# Reshaping a minibinder for ribosomal protein L7/L12

Our target is ribosomal protein L7/L12 from Streptomycetaceae.

Here is its sequence: MADEYFLLVCDDVPHDVMLTDPGLRVMDVVQVVRRLTGLSLWHSEVLVTRVPAMIITGVPEEDAAAAVSALRDAGAQAETREQPEPDFPKH

And here is our starting binder: PHWVRVPPNARGIRALVRALRRVERLRVRIEDADGRVRILTGRLRDVRWEPEYNTLIITARPDGGPAEELPIPLRRKTIRIEPLPQ

Backbone model:
């Protein structure tokens, strides 16, 4: 019988991406949002015109950072945030 | 004692749950990012993973006490699980 102890390190935290301002190049930002989300052009325009808008939820930190960088390159203001910790129900 | 690093993904966590079903007694040590530590030692009653909440749930009965259900969100934690001899 093997005496095995288990180590589980959980430091991966999902992030959300919020678009806060589309800036001046609105259609460039819409195309970025469409690429990032897979939404139709119409839905992407709705998100971009109704800021602040949560465009991506629950992705790895690296992916959230890349999304923010792409949005900023298109002239937008965007932020990443750590996703809130879920509450496991006890009731 | 030999430490096995459990990958923090679905395959790794399910393999951990399977391995723990053979265990009668264990000590679970949870250290969060703030350095706070929680320890549960006792007879294992149940172990499961709830993927929807990404939460490992260990139910164990400490000596001289009732069974405790310990939900462990798998986020910003280091979890050490030591099977104990019986």
């Amino acid at each position: 019988m093997a005496d095995e102890y288990f180590l589980l390190v959980c430091d991966d935290v999902p992030h959300d991406v919020m678009l806060t301002d589309p800036g001046l190049r609105v259609m460039d930002v819409v195309q970025v949002v469409r690429r990032l989300t897979g939404l139709s052009l119409w839905h992407s325009e709705v998100l971009v015109t109704r800021v602040p808008a949560m465009i991506i939820t629950g992705v790895p930190e690296e992916d959230a950072a890349a999304a923010v960088s792409a949005l900023r390159d298109a002239g937008a203001q965007a932020e990443t945030r750590e996703q809130p910790e879920p509450d496991f129900p006890k009731h | 004692p030999h430490w096995v690093r459990v990958p923090p993904n679905a395959r790794g966590i399910r393999a951990l749950v399977r391995a723990l079903r053979r265990v009668e007694r264990l000590r679970v040590r949870i250290e969060d990012a703030d350095g706070r530590v929680r320890i549960l030692t006792g007879r294992l009653r149940d172990v499961r993973w709830e993927p929807e909440y990404n939460t490992l749930i260990i139910t164990a009965r400490p000596d001289g006490g009732p069974a405790e259900e310990l939900p462990i969100p798998l986020r910003r934690k280091t979890i050490r699980i030591e099977p104990l001899p019986q």

Every structure and binding outcome we discuss comes from computation, with nothing measured.

## Round 1

We begin with Arg5→Phe + Leu74→Ile + Arg76→Ile, a variant predicted to engage the target less strongly than the starting design, our template. In the template, binder Arg5 rests on target Val9, Leu74 on target Leu8 and Cys10, and Arg76 forms a salt bridge with target Glu82. Isoleucine cannot pair charges, but the variant has no reliable pose, so that explanation is tentative.

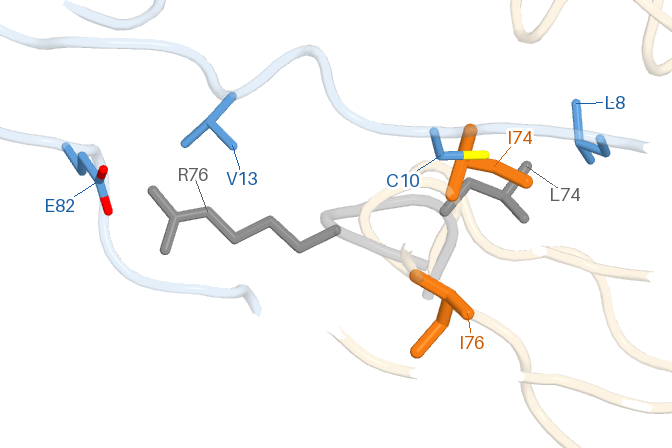
Arg76→Ile + Leu74→Ile overlaid on the template's pose, with old side chains gray, new ones orange, and target Leu8, Cys10, Val13 and Glu82 blue. The close-ups each come from a single predicted structure, whose polar contacts are dashed; the text follows the consensus of the predictions, so the two can differ.

## Round 2

From the same template comes Tyr53→Arg + Arg76→Thr + Ile79→Gln, which the prediction classes as affinity-reducing. Binder Tyr53 normally lies against target Phe88 and Pro89, and Ile79 against target Leu8. Polar replacements may suit these greasy partners poorly, and the salt-bridging arginine goes too. Where the variant sits is uncertain.

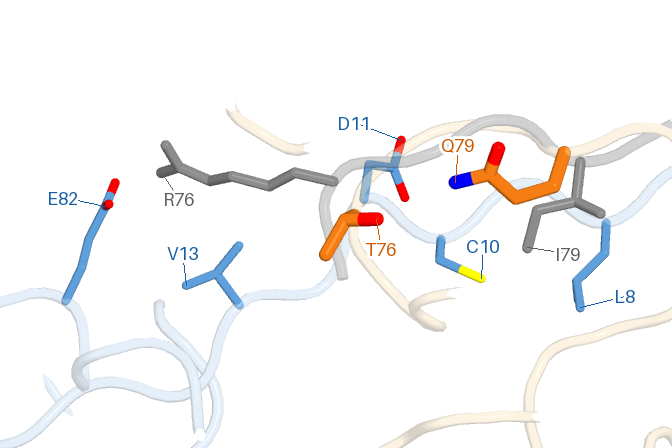
Ile79→Gln + Arg76→Thr on the template's pose, near target Leu8, Cys10 and Glu82.

## Round 3

Arg76→Leu + Ile79→Trp + Arg80→Trp is a large predicted loss for binding. All three lie in the binder's sixth strand, where Arg76 and Ile79 make backbone hydrogen bonds to target Cys10 and Leu8, and Arg80 leans on target Leu7. Two tryptophans might crowd this pairing, though we have no dependable complex to check.

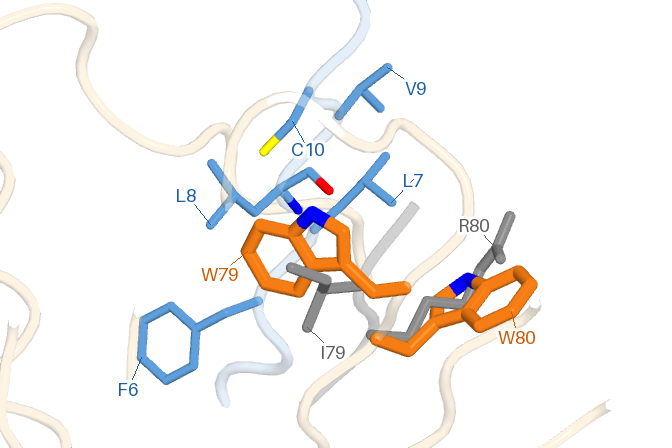
Ile79→Trp + Arg80→Trp on the template's pose, along target Phe6 through Cys10.

## Round 4

The Pro1→Gly + Pro73→Lys + Lys77→Val variant is expected to engage the target more strongly than the template. Binder Val77 keeps lysine's backbone bond to target Cys10 and adds packing against it. Valine favors strands, so it plausibly helps, although no change is isolated.

Gly1 only brushes target Tyr5, where proline rested, and Lys73 has no lasting contact, where proline grazed target Glu85. Binder Glu50 and Tyr53 also release target Phe88. We carry all three changes into a new template.

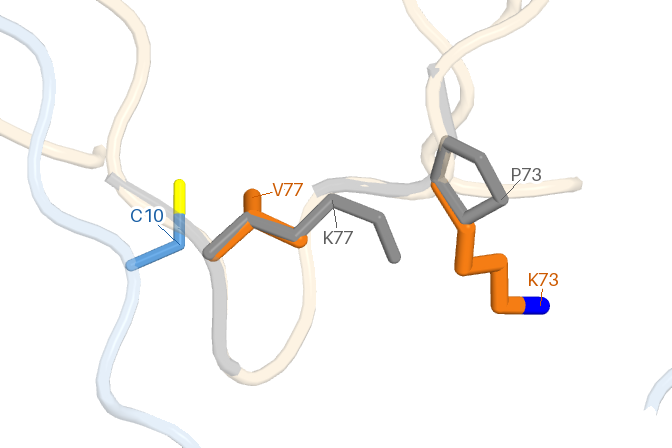
Lys77→Val + Pro73→Lys with target Cys10, the old binder overlaid on the new pose.

## Round 5

Next, Val4→Ala + Arg75→Phe + Ile79→Ala is modelled as affinity-reducing. Binder Val4 and Ile79 belong to the two strands that pair with the target, and they touch its Glu4 and Leu8. Loop residue Arg75 merely skims the surface. Alanine offers less packing and less preference for strands, a possible cause that the uncertain pose cannot confirm.

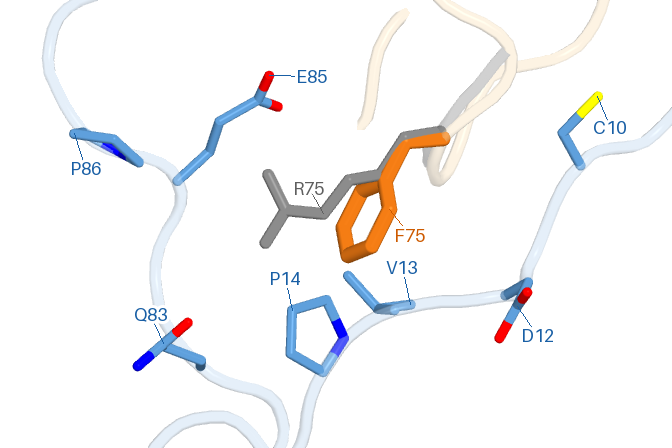
Arg75→Phe on the template's pose, near target Cys10, Asp12, Val13 and Pro14.

## Round 6

Val6→Leu + Leu16→Phe + Arg75→Lys is a large computed loss for binding. Binder Val6 nestles against target Phe6, Leu7 and Leu8, while Leu16 reaches Phe6 from the helix. Both replacements are hydrophobic but larger, so perhaps this cluster has little spare room. Lys75 preserves the charge. No trustworthy arrangement emerges.

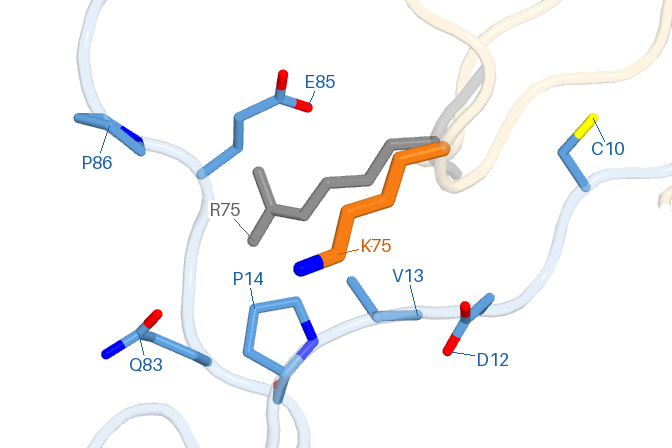
Arg75→Lys on the template's pose, near target Cys10, Asp12, Val13 and Pro14.

## Round 7

With His2→Tyr + Val4→Phe + Pro71→Tyr, the binder is predicted to engage less strongly than the template. In its first strand, His2 and Val4 make backbone bonds with target Asp3, Tyr5 and Leu7; binder Pro71 has no regular partner. Bigger rings could disturb the pairing or the binder's fold, but the variant cannot be placed with confidence.

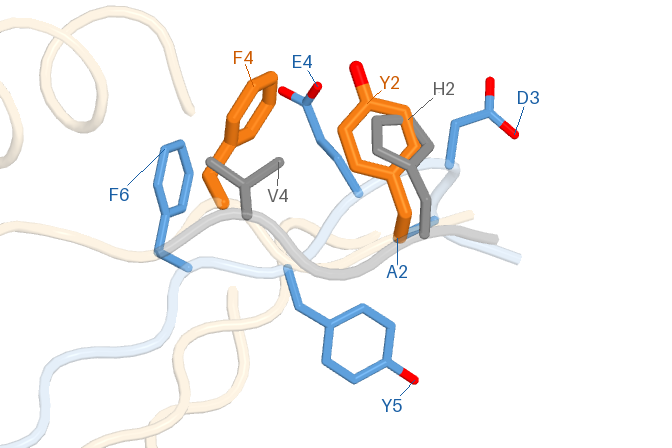
Val4→Phe + His2→Tyr beside target Ala2 through Phe6.

## Round 8

Now take Leu74→Tyr + Val77→Ala + Ile81→Arg, computed to be strongly affinity-reducing. Binder Leu74 and Val77 both touch target Cys10, and Ile81 meets target Phe6 through packing and a backbone bond. Without a credible pose we can only infer, but trimming valine and putting a charge beside phenylalanine both look costly.

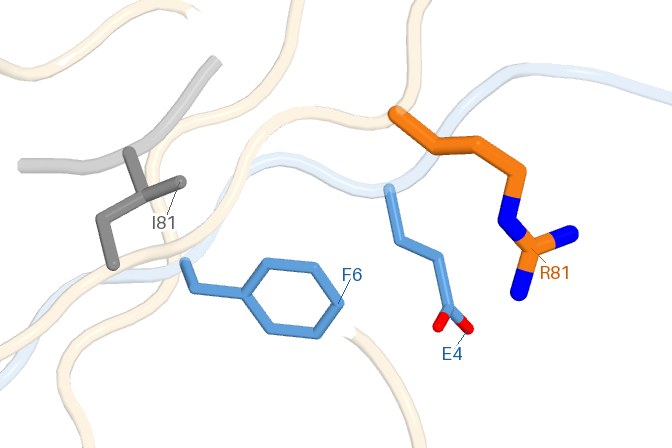
Ile81→Arg on the template's pose, with target Glu4 and Phe6.

## Round 9

His2→Arg + Arg75→Phe + Arg76→Leu is a predicted loss for binding. Yet binder positions 2 and 76 keep their backbone bonds. Phe75 settles against target Pro14, Glu85 and Pro86, where arginine had only glancing contacts nearby, and Leu76 meets target Asp11 and Asp12. Greasy groups beside acids may be unfavorable, but the contacts offer no clear explanation.

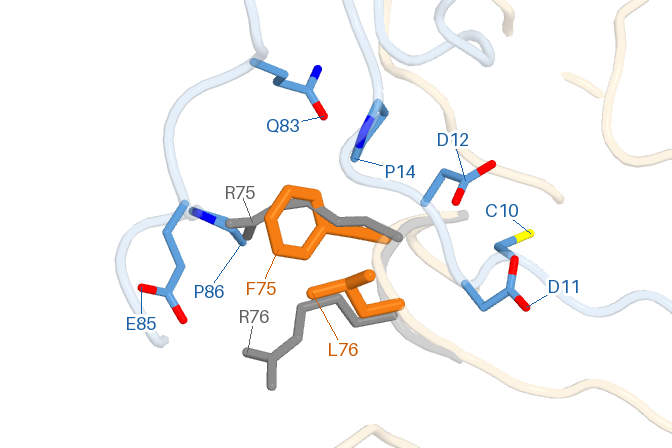
Arg75→Phe + Arg76→Leu near target Asp11, Asp12, Pro14 and Glu85, the old binder overlaid on the new pose.

## Round 10

The Asp34→Asn + Glu52→Arg + Tyr53→Thr variant is predicted to engage the target far more strongly than the template. None of these binder loop positions holds a steady contact beforehand. Now Arg52 lies against target Thr37, Leu39 and Leu47, hydrogen-bonds to the backbone of Met54 and Ile55, and pairs its own backbone with Thr57.

Think about what arginine offers: a long stem for packing, and a tip that donates hydrogen bonds to carbonyls, which glutamate cannot do. It is the likeliest contributor, though not tested alone, since Asn34 only grazes target Phe88 and Pro89, and Thr53 target Thr57. Elsewhere, binder Pro8 meets target Cys10, and Asn9 and Ala10 bond to target Glu62 and Asp63. This becomes our template.

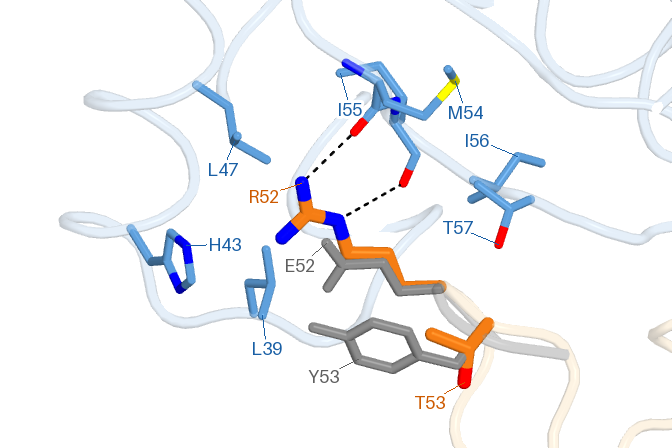
Glu52→Arg + Tyr53→Thr with target Leu39, Leu47 and Met54 through Thr57, the old binder overlaid on the new pose.

## Round 11

Asn54→Trp + Arg75→Trp + Val77→Trp is classed as sharply affinity-reducing in the prediction. All three rings find surfaces to lie on, but look at the price. Binder position 54 loses its hydrogen bond to target Gly58, 75 its bond to Gln83, and 77 abandons Cys10 for the target's tail. The bonds to target Glu62, Asp63 and Ile55 go too. Added bulk apparently cannot repay those losses.

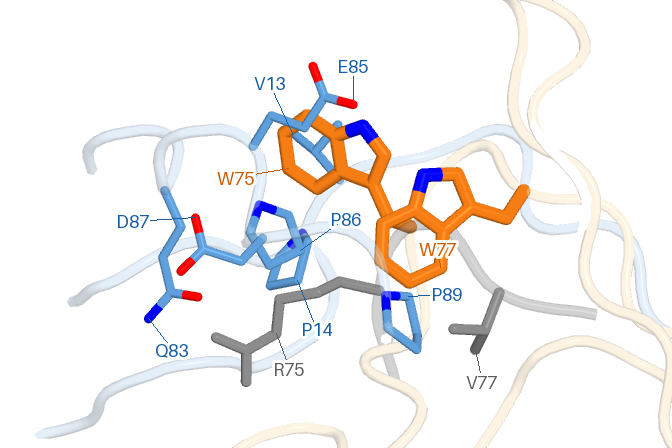
Arg75→Trp + Val77→Trp near target Pro14, Gln83, Glu85 and Pro86.

## Round 12

Trp3→Tyr + Thr53→Tyr + Leu74→Phe is roughly binding-neutral in the model. Binder Tyr3 keeps target Tyr5 and Leu7 but gives up Phe6, which binder Val4 picks up. Phe74 covers target Leu8 and Cys10 as leucine does, and position 53 still just brushes target Thr57. Binder Arg80 and Pro83 lose packing, so gains and losses may cancel. We keep the template.

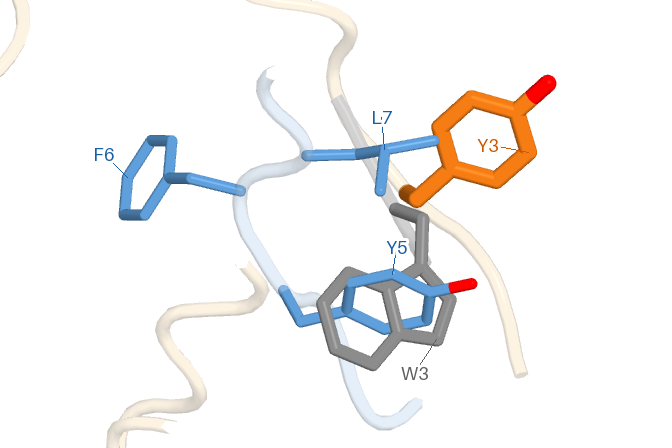
Trp3→Tyr with target Tyr5, Phe6 and Leu7.

## Round 13

The Arg5→Asn + Leu20→Lys + Glu82→Arg variant is expected to engage far less strongly than the template. Binder Arg5 hardly reaches the target, whereas Leu20 presses on target Phe6 and binder Glu82 on target Tyr5. A charged lysine in the helix's hydrophobic face is a natural suspect, though the modelled complex is too uncertain to tell.

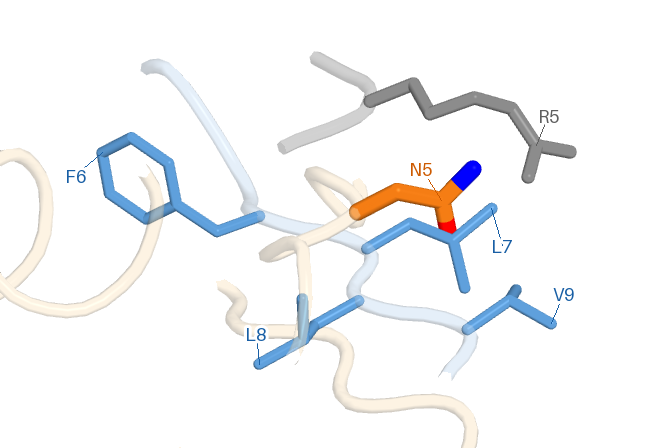
Arg5→Asn on the template's pose, along target Phe6 through Val9.

## Round 14

For Asn9→Leu + Asn54→Gln + Pro83→Lys, the computed verdict is strongly affinity-reducing. Leucine's side chain cannot reproduce binder Asn9's hydrogen bond to target Glu62. Glutamine may overreach where Asn54 bonds to target Gly58, and lysine replaces a compact ring resting on target Glu4 and Tyr5. With no settled pose, any of these could matter.

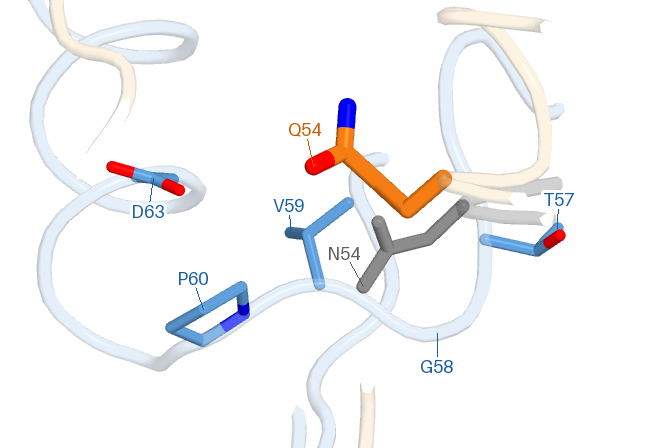
Asn54→Gln beside target Thr57 through Pro60, and Asp63.

## Round 15

Arg52→Asn + Asn54→Thr + Thr78→Met is a large predicted loss for binding. Of arginine's whole network, binder Asn52 retains only a backbone bond to target Thr57. Thr54 touches target Pro14 and Gly58 but loses the hydrogen bond. Met78 turns a glancing contact into packing on target Leu7, seemingly too little to compensate for the shorter side chains.

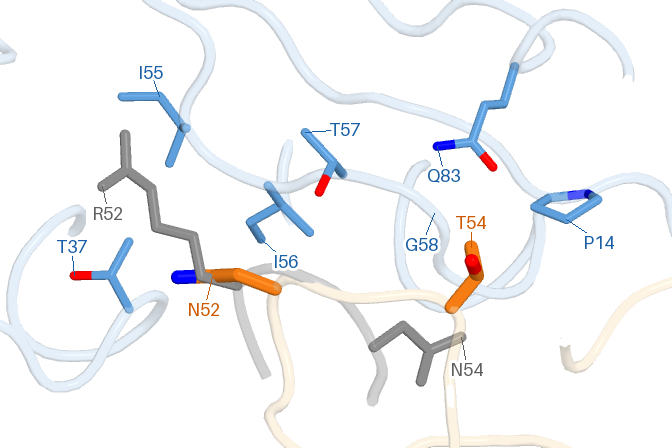
Arg52→Asn + Asn54→Thr with target Pro14, Thr37 and Ile55 through Gly58.

## Round 16

With Leu20→Val + Arg52→Asp + Glu82→Tyr, modelled engagement is far weaker than the template's. Binder Val20 and Tyr82 keep their respective target partners, Phe6 and Tyr5, but Asp52 holds on to nothing. The pose shifts, and binder residues 8 to 10 lose their contacts. Aspartate lacks arginine's reach and hydrogen-bond donors, which again suggests that position 52 matters.

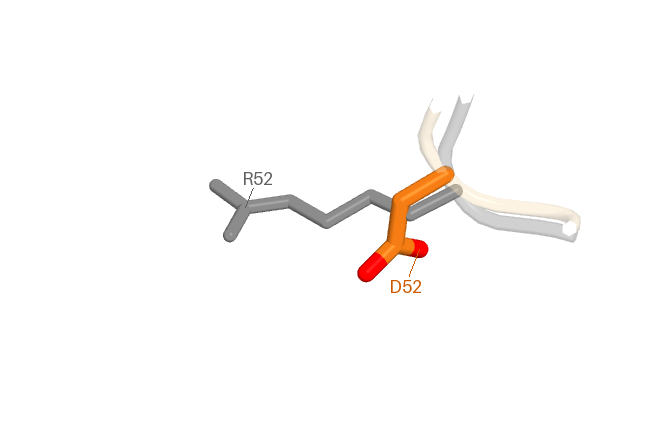
Arg52→Asp, the old binder overlaid on the new pose, with no target residue close enough to draw.

## Round 17

Trp3→Tyr + Arg76→Ile + Thr78→Met is predicted to be strongly affinity-reducing. In the template, binder Trp3 covers target Tyr5 through Leu7, Arg76 bonds to the backbone of target Cys10, and Thr78 skims the target strand. The variant's placement is unreliable. Tyr3 appears in the neutral round 12, so suspicion leans toward the sixth strand, but the contacts don't explain so large a drop.

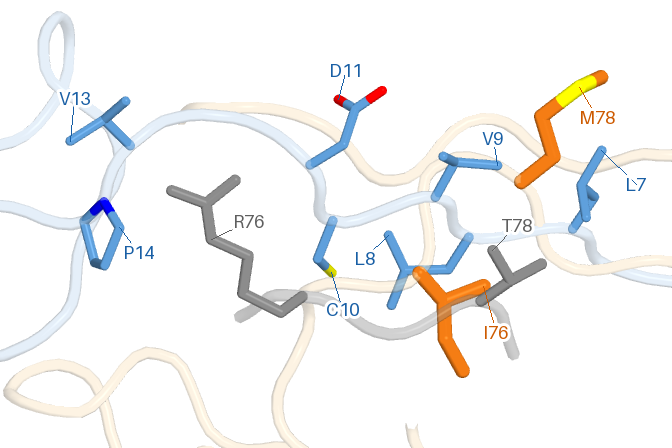
Arg76→Ile + Thr78→Met on the template's pose, along target Leu7 through Asp11.

## What this target wants

Our best design comes from round 10. It carries Pro1→Gly + Asp34→Asn + Glu52→Arg + Tyr53→Thr + Pro73→Lys + Lys77→Val, has a confidently modelled interface, and is predicted to bind far better than the start.

Here is its sequence: GHWVRVPPNARGIRALVRALRRVERLRVRIEDANGRVRILTGRLRDVRWEPRTNTLIITARPDGGPAEELPIKLRRVTIRIEPLPQ

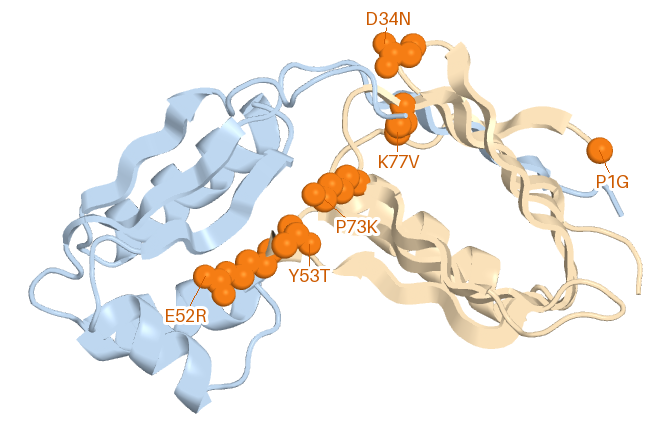
The whole final complex, target pale blue and binder pale orange, with side chains that differ from the start as orange spheres.

So what should you take home? The predictions favor backbone pairing along target Asp3 through Cys10, using binder positions 2, 4 and 6 on one side and 76, 77, 79 and 81 on the other. Around that pairing they favor moderately sized aliphatic side chains: valine at 4, 6 and 77, isoleucine at 79 and 81, and leucine at 16 and 20 against target Phe6. Binder positions 3 and 74 seem more forgiving, accepting tyrosine and phenylalanine in one combination.

They also favor a second, hydrogen-bonded grip: binder Arg52 reaching the backbone of target Met54 and Ile55, Asn54 meeting target Gly58, and Asn9 meeting target Glu62. Keeping binder Arg75 and Arg76 looks prudent, since every variant replacing either fares worse.

Because changes always come in threes, these preferences are inferences. With that caution, the predictions argue against short side chains at 52, new charges beside target Phe6, and bulky rings in the sixth strand, especially when extra packing comes at the expense of hydrogen bonds.